Student: Which residue stands out at the site on this target, a DapH/DapD/GlmU-related protein from Bacillota?

Tutor: A phenylalanine in a helical stretch near the N-terminus, ringed by nonpolar side chains of the starting minibinder. All structures and binding effects here are computed, not measured.

Student: Here is the target: MKQIYSPSEFILNVKNLLYTKIFWPKARLIRRPFYIRGKSNLNYGIGFTVGYYCRFEIYQQSSTSFGSLQIGENCKFGDRVHISSIDNILIGDNCLLASNILITDNEHGSYNGKNQSSPYEIPDNRKLFSSPVKIGKNCWIGENVVILPGTTIGDGVIVGANSVVKGKFEENTIIAGAPAKVLKIFDKEKKIWKKVSEL

And the starting binder: MKVEDLTGEDSFILLVTLTFNGVEESEAVIPPKDISFDDFVDNFAGLLEEEFDIDDDDDFEVIFTVNDYKVTIYRDDDGDLEVEVEKQ

The predicted pose of the binder on its target:
């Protein structure tokens, strides 16, 4: 379907294309405003596309190491996507991320296992913990999703809108909820999505 | 005339003026030193044709001002985007 632009919207698109080809040569379209910290530690593939008001932050982890953000080919991001990396975040090829998504590999404090952070400590003083995040190829991540430290999402996963995702999720599943759970698994032989409740 | 003959210096200010159907906006850019302006303008004109549908009756123009030169991308009579270079 052909898009109809107001004159001002058309000019904005052309300005963003100009900016993209000057400063982001492998990208398809970088829509501004776009906040990037640690761009030298971002590896992005051909076809990289972002919406408006995205914020990608790659922080220095120590005096000798930085966080890492690796984005595969043909990945497209909606508006207001926030990625915070102090460790390592990997997104595979051909992913579609909607708007208002948070992906983070770090958090203030630890709340599992031994040596947990006390609720009586000032949050900003708590030790920063990190655990890598991996998203496979061909994933579709819905609007308002939060992906938390240590999450691994296999290839071909669909994440329902408004989900909070933590843990490991196998390929070719549909997951949703807060906390997210597997709702459907794709049956390759029958070419259908089967509900987990019917297995 | 090759666009690269316009950029005998290590860095330059690129003033871009965009016109579309009664709206005109400008932006100044200082490109990285290793950009070939000649290649950039040709590639950008092609990308405009790929990414946008510009109707025959649309008022459309992109003007780059570089030193003494004005480089214009406009729609020719056949509907194709063309590049024109002028010394001012």
């Amino acid at each position: 379907m052909k898009q109809i632009y107001s004159p001002s919207e058309f000019i904005l698109n052309v300005k963003n294309l100009l900016y993209t080809k000057i400063f982001w040569p492998k990208a398809r379209l970088i829509r501004r405003p776009f906040y990037i910290r640690g761009k030298s530690n971002l590896n992005y593939g051909i076809g990289f596309t972002v919406g408006y008001y995205c914020r990608f932050e790659i922080y220095q982890q120590s005096s000798t190491s930085f966080g890492s953000l690796q984005i595969g080919e043909n990945c497209k991001f909606g508006d207001r996507v926030h990625i915070s990396s102090i460790d390592n975040i990997l997104i595979g090829d051909n992913c579609l991320l909607a708007s208002n998504i948070l992906i983070t590999d770090n958090e203030h404090g630890s709340y599992n296992g031994k040596n947990q952070s006390s609720p009586y400590e000032i949050p900003d003083n708590r030790k920063l913990f990190s655990s890598p995040v991996k998203i496979g190829k061909n994933c579709w991540i819905g609007e308002n999703v939060v992906i938390l430290p240590g999450t691994t999402i296999g290839d071909g996963v669909i994440v329902g809108a408004n989900s909070v995702v933590k843990g490991k999720f196998e390929e070719n599943t549909i997951i949703a909820g807060a906390p997210a759970k597997v709702l459907k698994i794709f049956d390759k032989e029958k070419k259908i999505w089967k509900k987990v409740s019917e297995l | 005339m090759k666009v690269e003959d316009l950029t005998g210096e290590d860095s330059f200010i690129l003033l871009v003026t965009l016109t579309f159907n009664g709206v005109e906006e400008s932006e100044a850019v200082i490109p990285p030193k290793d950009i070939s302006f000649d290649d950039f303008v040709d590639n950008f004109a092609g990308l405009l044709e790929e990414e946008f549908d510009i109707d025959d009756d649309d008022d459309f123009e992109v003007i780059f001002t570089v030193n003494d030169y004005k480089v214009t991308i406009y729609r020719d009579d056949d509907g194709d985007l063309e590049v024109e270079v002028e010394k001012q």

So that phenylalanine is target F10. What does the edit F44L do in the binder's first helix?

Tutor: It gives a poorer predicted binder. Binder F44 lies against target L17 and L18, and with leucine there, no reliable complex emerges. The smaller side chain probably leaves that greasy patch underfilled. The starting design remains the incumbent, our best so far.

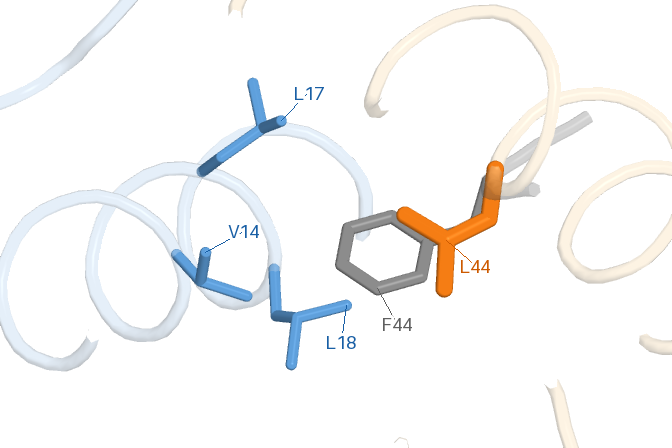
Binder edit F44L beside target V14, L17 and L18, with the old side chain gray, the new one orange and target residues blue. Here and below, any dashes link polar atoms that lie close in one sampled model; the text follows the consensus of the predictions, so the two can differ.

Student: What about L18E, V23I and E27D together, in the binder's first and second strands?

Tutor: That variant underperforms in silico and is dropped. Originally, binder L18 touches target I11, V14 and K15, binder V23 touches target P7 and I11, and binder E27 forms a salt bridge with target R32. The variant's placement is uncertain. Burying a carboxylate at position 18 could be costly, but these edits cannot be separated.

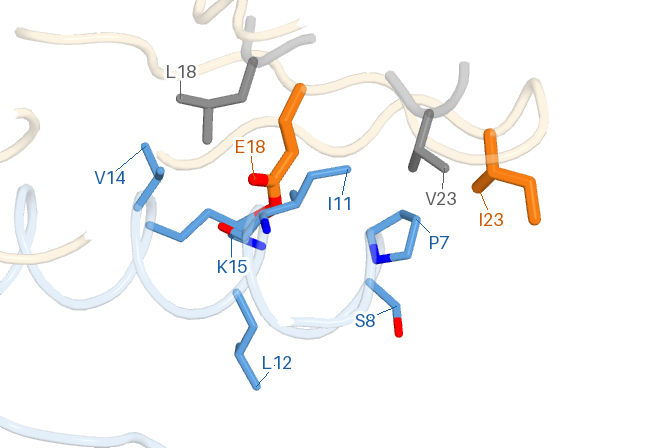
Binder edits L18E and V23I near target P7, I11, V14 and K15.

Student: And E27R on its own?

Tutor: It is predicted to be damaging, so glutamate stays. No trustworthy pose remains to inspect, but arginine would plausibly turn the attraction to target R32 into repulsion.

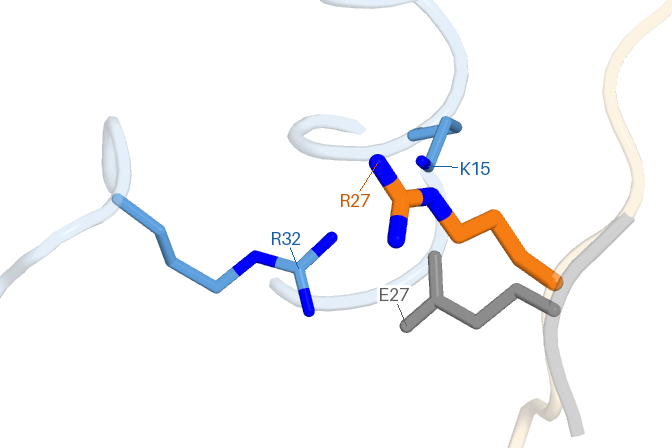
Binder edit E27R, laid onto the earlier pose, with target K15 and R32.

Student: How does F20M fare in the first strand?

Tutor: We expect a weaker binder and keep the incumbent. Binder F20 spans target P7, F10 and I11, while the methionine variant has no dependable docking position. A flat, rigid ring may cover that surface better than a flexible chain.

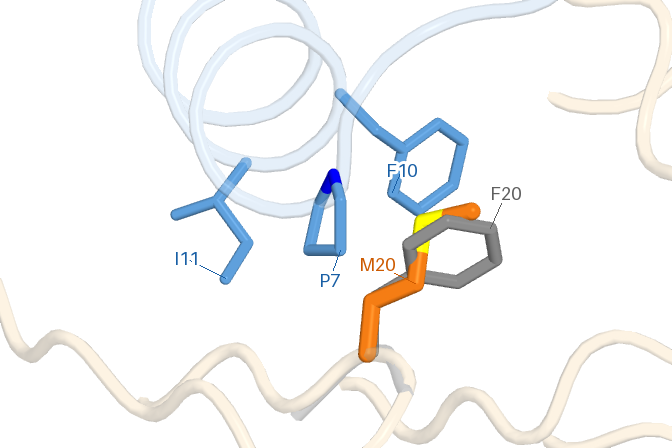
Binder edit F20M beside target P7, F10 and I11.

Student: What happens with I35Y, in the loop before the first helix?

Tutor: This variant outperforms in silico and becomes the incumbent. Tyrosine meets target I22, as isoleucine does, and binder P31 now joins in. The loop may settle more closely around that nonpolar residue.

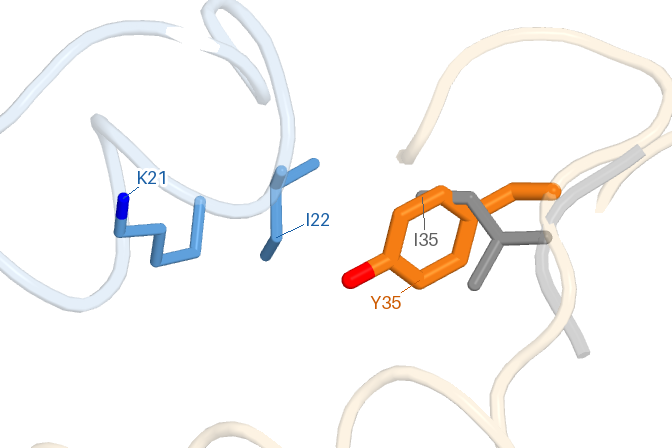
Binder edit I35Y beside target K21 and I22.

Student: And I54Y, in the loop after that helix?

Tutor: It is a poorer predicted binder, and we leave it behind. Both side chains reach target F10, but with tyrosine, binder F52 loses its own contact there. Binder L48 and E51 gain nonpolar contacts with target L17 and R28, respectively, apparently without compensating. The larger ring may crowd its neighbor.

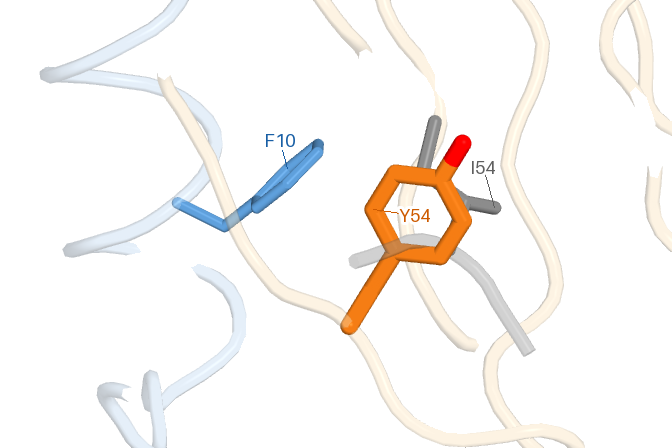
Binder edit I54Y beside target F10.

Student: What does V29F do in the second strand?

Tutor: The edit is predicted to be advantageous and is carried forward. In the preceding design, valine touches only target F23. Phenylalanine instead rests against target L18, Y19 and I22, suggesting that the ring fills hydrophobic space beyond valine's reach.

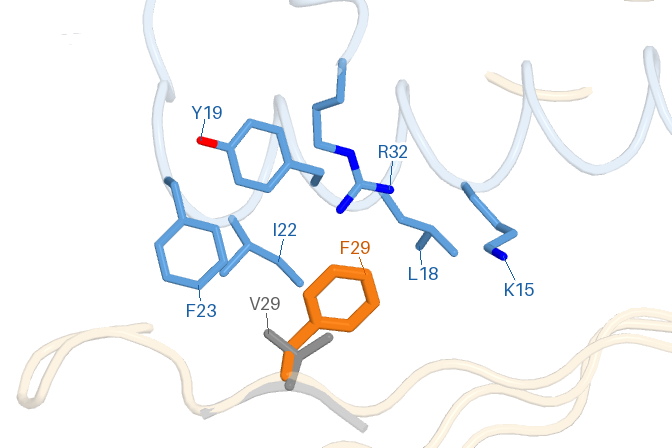
Binder edit V29F among target L18, Y19, I22 and F23.

Student: How about F60L in the third strand?

Tutor: It is predicted to be tolerated, with no real change, so the incumbent stands. Phenylalanine sits against target F10, which leucine only grazes, and binder D55 gains a salt bridge with target K2. Either the ring adds little or the bridge offsets its loss.

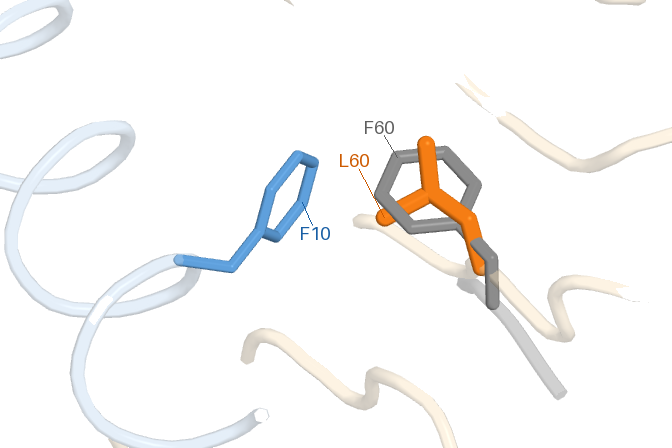
Binder edit F60L beside target F10.

Student: What comes of combining T7S, L18I and L47A?

Tutor: Together they make a better predicted binder, and all three are kept. Binder loop position 7 has no lasting target contact either way. Binder I18 retains target I11, V14 and K15 and adds target L18. In the helix, binder L47 touches target K21, whereas alanine touches target L17.

Binder F40, F44 and L48 also gain contacts with target I22, V14 and L17, respectively, while binder E27 loses a salt bridge to target K15. The nonpolar surfaces seem to fit more snugly, though no single edit can take the credit.

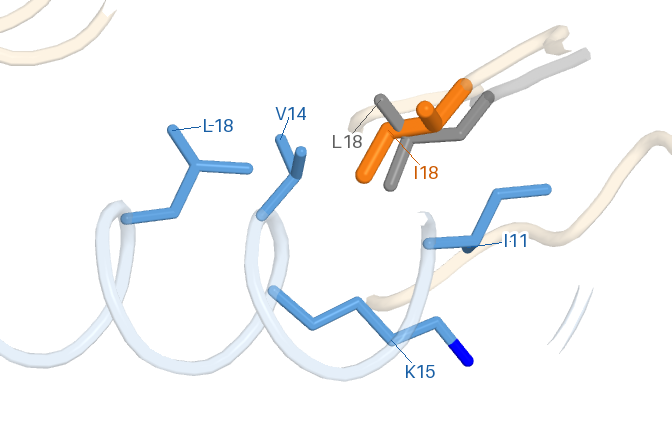
Binder edit L18I among target I11, V14, K15 and L18.

Student: And F60L on this new incumbent?

Tutor: It performs about equally in silico and is not adopted. Leucine again gives up most of the contact with target F10, this time without a new salt bridge. That suggests the ring at position 60 is dispensable.

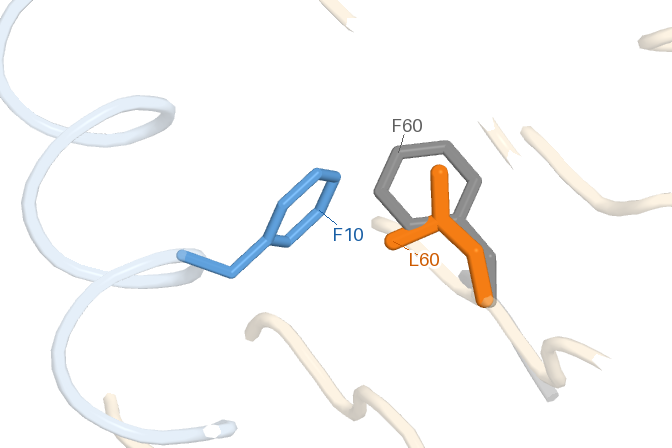
Binder edit F60L, made in the updated design, beside target F10.

Student: What about I18R in the first strand?

Tutor: This is expected to be a far weaker binder, so isoleucine stays. Its contacts with target I11, V14, K15 and L18 vanish, and arginine merely brushes target F10. Binder F20, P31 and F44 lose target I11, I22 and V14, respectively, although binder F29 picks up target F23. A long, charged side chain on this largely hydrophobic patch, close to a lysine, probably forces the partners to shift.

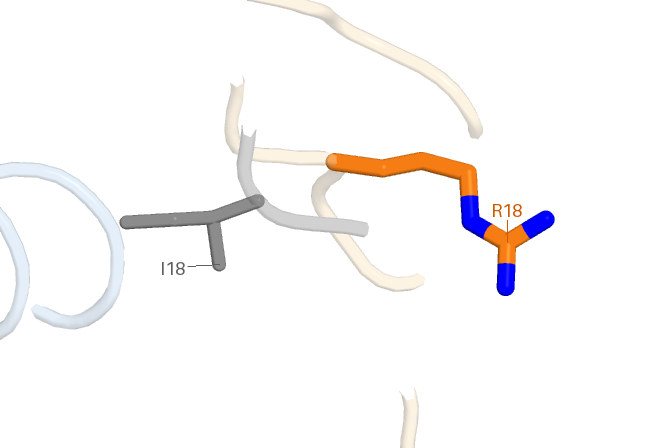
Binder edit I18R, with the old binder laid onto the new pose and no target residue close enough to draw.

Student: How does F64M do in the third strand?

Tutor: The predictions call it tolerated, about level with the incumbent, which we keep. Phenylalanine contacts target L18, but methionine hardly reaches it, and binder L48 loses target V14. Other binder side chains around target L18 may make this ring redundant.

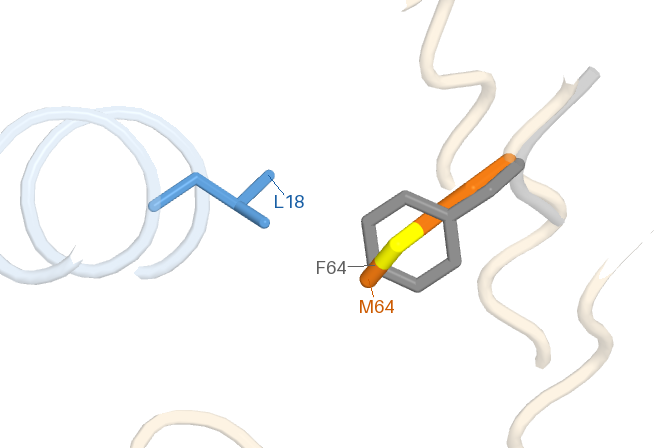
Binder edit F64M beside target L18.

Student: What if E27K, F44D and E51Y come together?

Tutor: The variant underperforms by a wide margin in silico and is discarded. In the incumbent, binder E27 and E51 form salt bridges with target R32 and R28, respectively, and binder F44 covers target V14, L17 and L18. The variant cannot be placed reliably. It removes both acids and puts a charge against a greasy surface, but each edit's share is unknown.

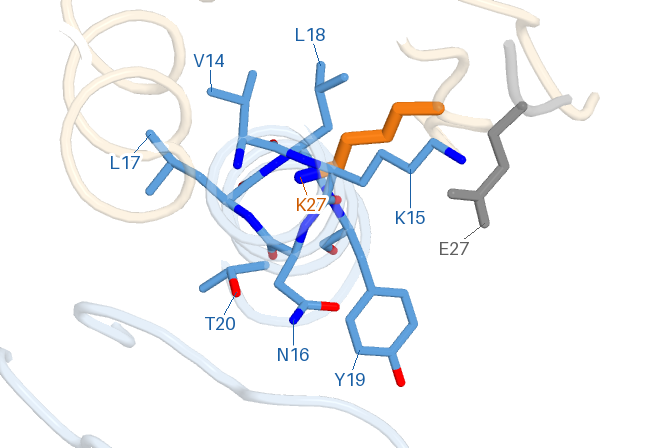
Binder edit E27K, laid onto the earlier pose, with target residues including K15, L18 and Y19.

Student: What does Y35M do in the loop before the first helix?

Tutor: It yields a better predicted binder and becomes the incumbent. Methionine touches target I22 just as tyrosine does, so the contacts do not explain the gain. An aromatic ring is apparently unnecessary here.

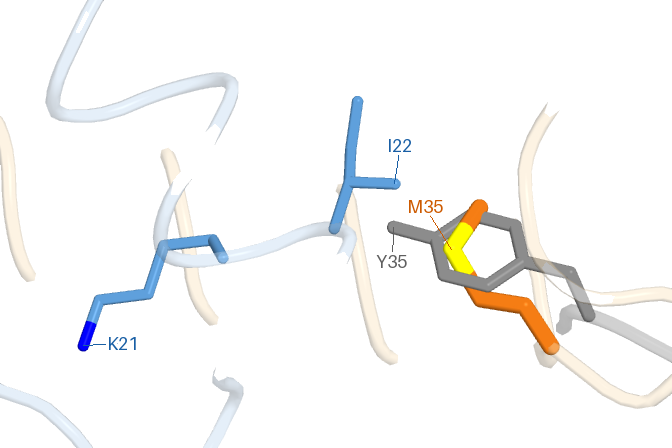
Binder edit Y35M beside target K21 and I22.

Student: And A45K in that helix?

Tutor: Predicted binding is essentially unchanged, and alanine is retained. Neither side chain holds a steady contact with the target, so the charge probably faces solvent. Binder E25 loses its nonpolar contact with target K15 at no evident cost.

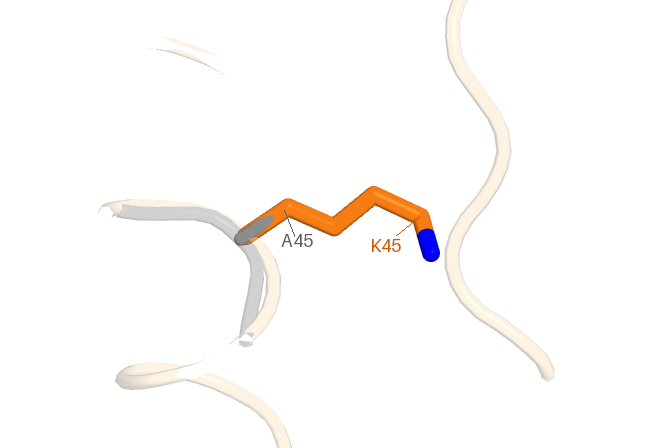
Binder edit A45K, with no target residue close enough to draw.

Student: How do the loop edits E4K, P31I and D34S fare together?

Tutor: The set is predicted to be damaging and is not kept. Binder positions 4 and 34 make no lasting target contact before or after, and isoleucine at 31 touches target I22 as proline does. Elsewhere, binder I18 loses target L18, and binder E25 loses its nonpolar contact with target K15. Lost proline rigidity or a more positive charge near this basic site might be responsible, but no edit is isolated.

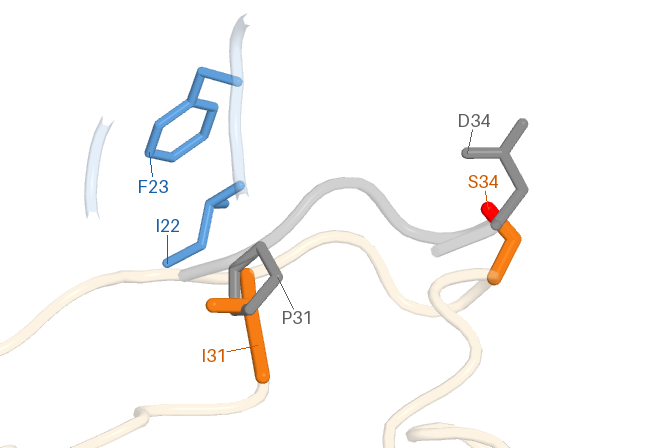
Binder edits P31I and D34S near target I22 and F23.

Student: Which design is best overall?

Tutor: The one carrying T7S, L18I, V29F, I35M and L47A. It is a far better predicted binder than the start, with a confidently modelled interface.

Its sequence: MKVEDLSGEDSFILLVTITFNGVEESEAFIPPKDMSFDDFVDNFAGALEEEFDIDDDDDFEVIFTVNDYKVTIYRDDDGDLEVEVEKQ

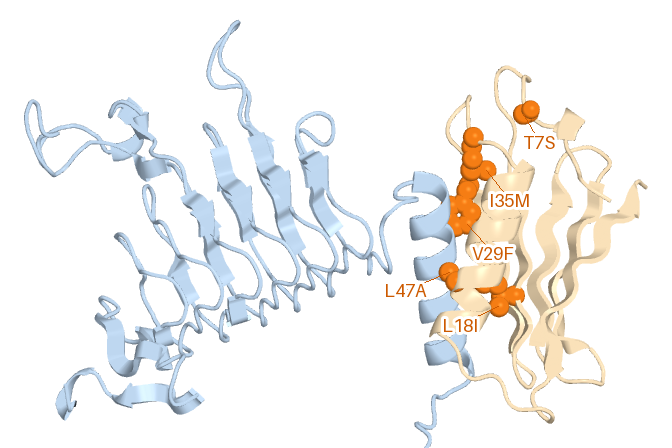
The final complex, with the target pale blue, the binder pale orange and side chains that differ from the start as orange spheres.

Student: So what does this target want from a binder?

Tutor: The predictions favor broad nonpolar coverage of its helical face, from target P7 to F23. That means phenylalanine at binder position 20 over target P7, F10 and I11, at 44 over target V14, L17 and L18, and at 29 against target L18, Y19 and I22. Binder position 18 suits a branched aliphatic residue. Methionine does best of the residues tried at 35, and isoleucine beats tyrosine at 54. Binder positions 45, 60 and 64 are more forgiving.

At the rim, the modelled complex pairs binder E25, E27, E51 and D55 with target K15, R32, R28 and K2, respectively, although only E27 is tested alone. The predictions argue against positive charge at binder position 27, charged side chains on the hydrophobic face, and giving up the rings at 20 and 44.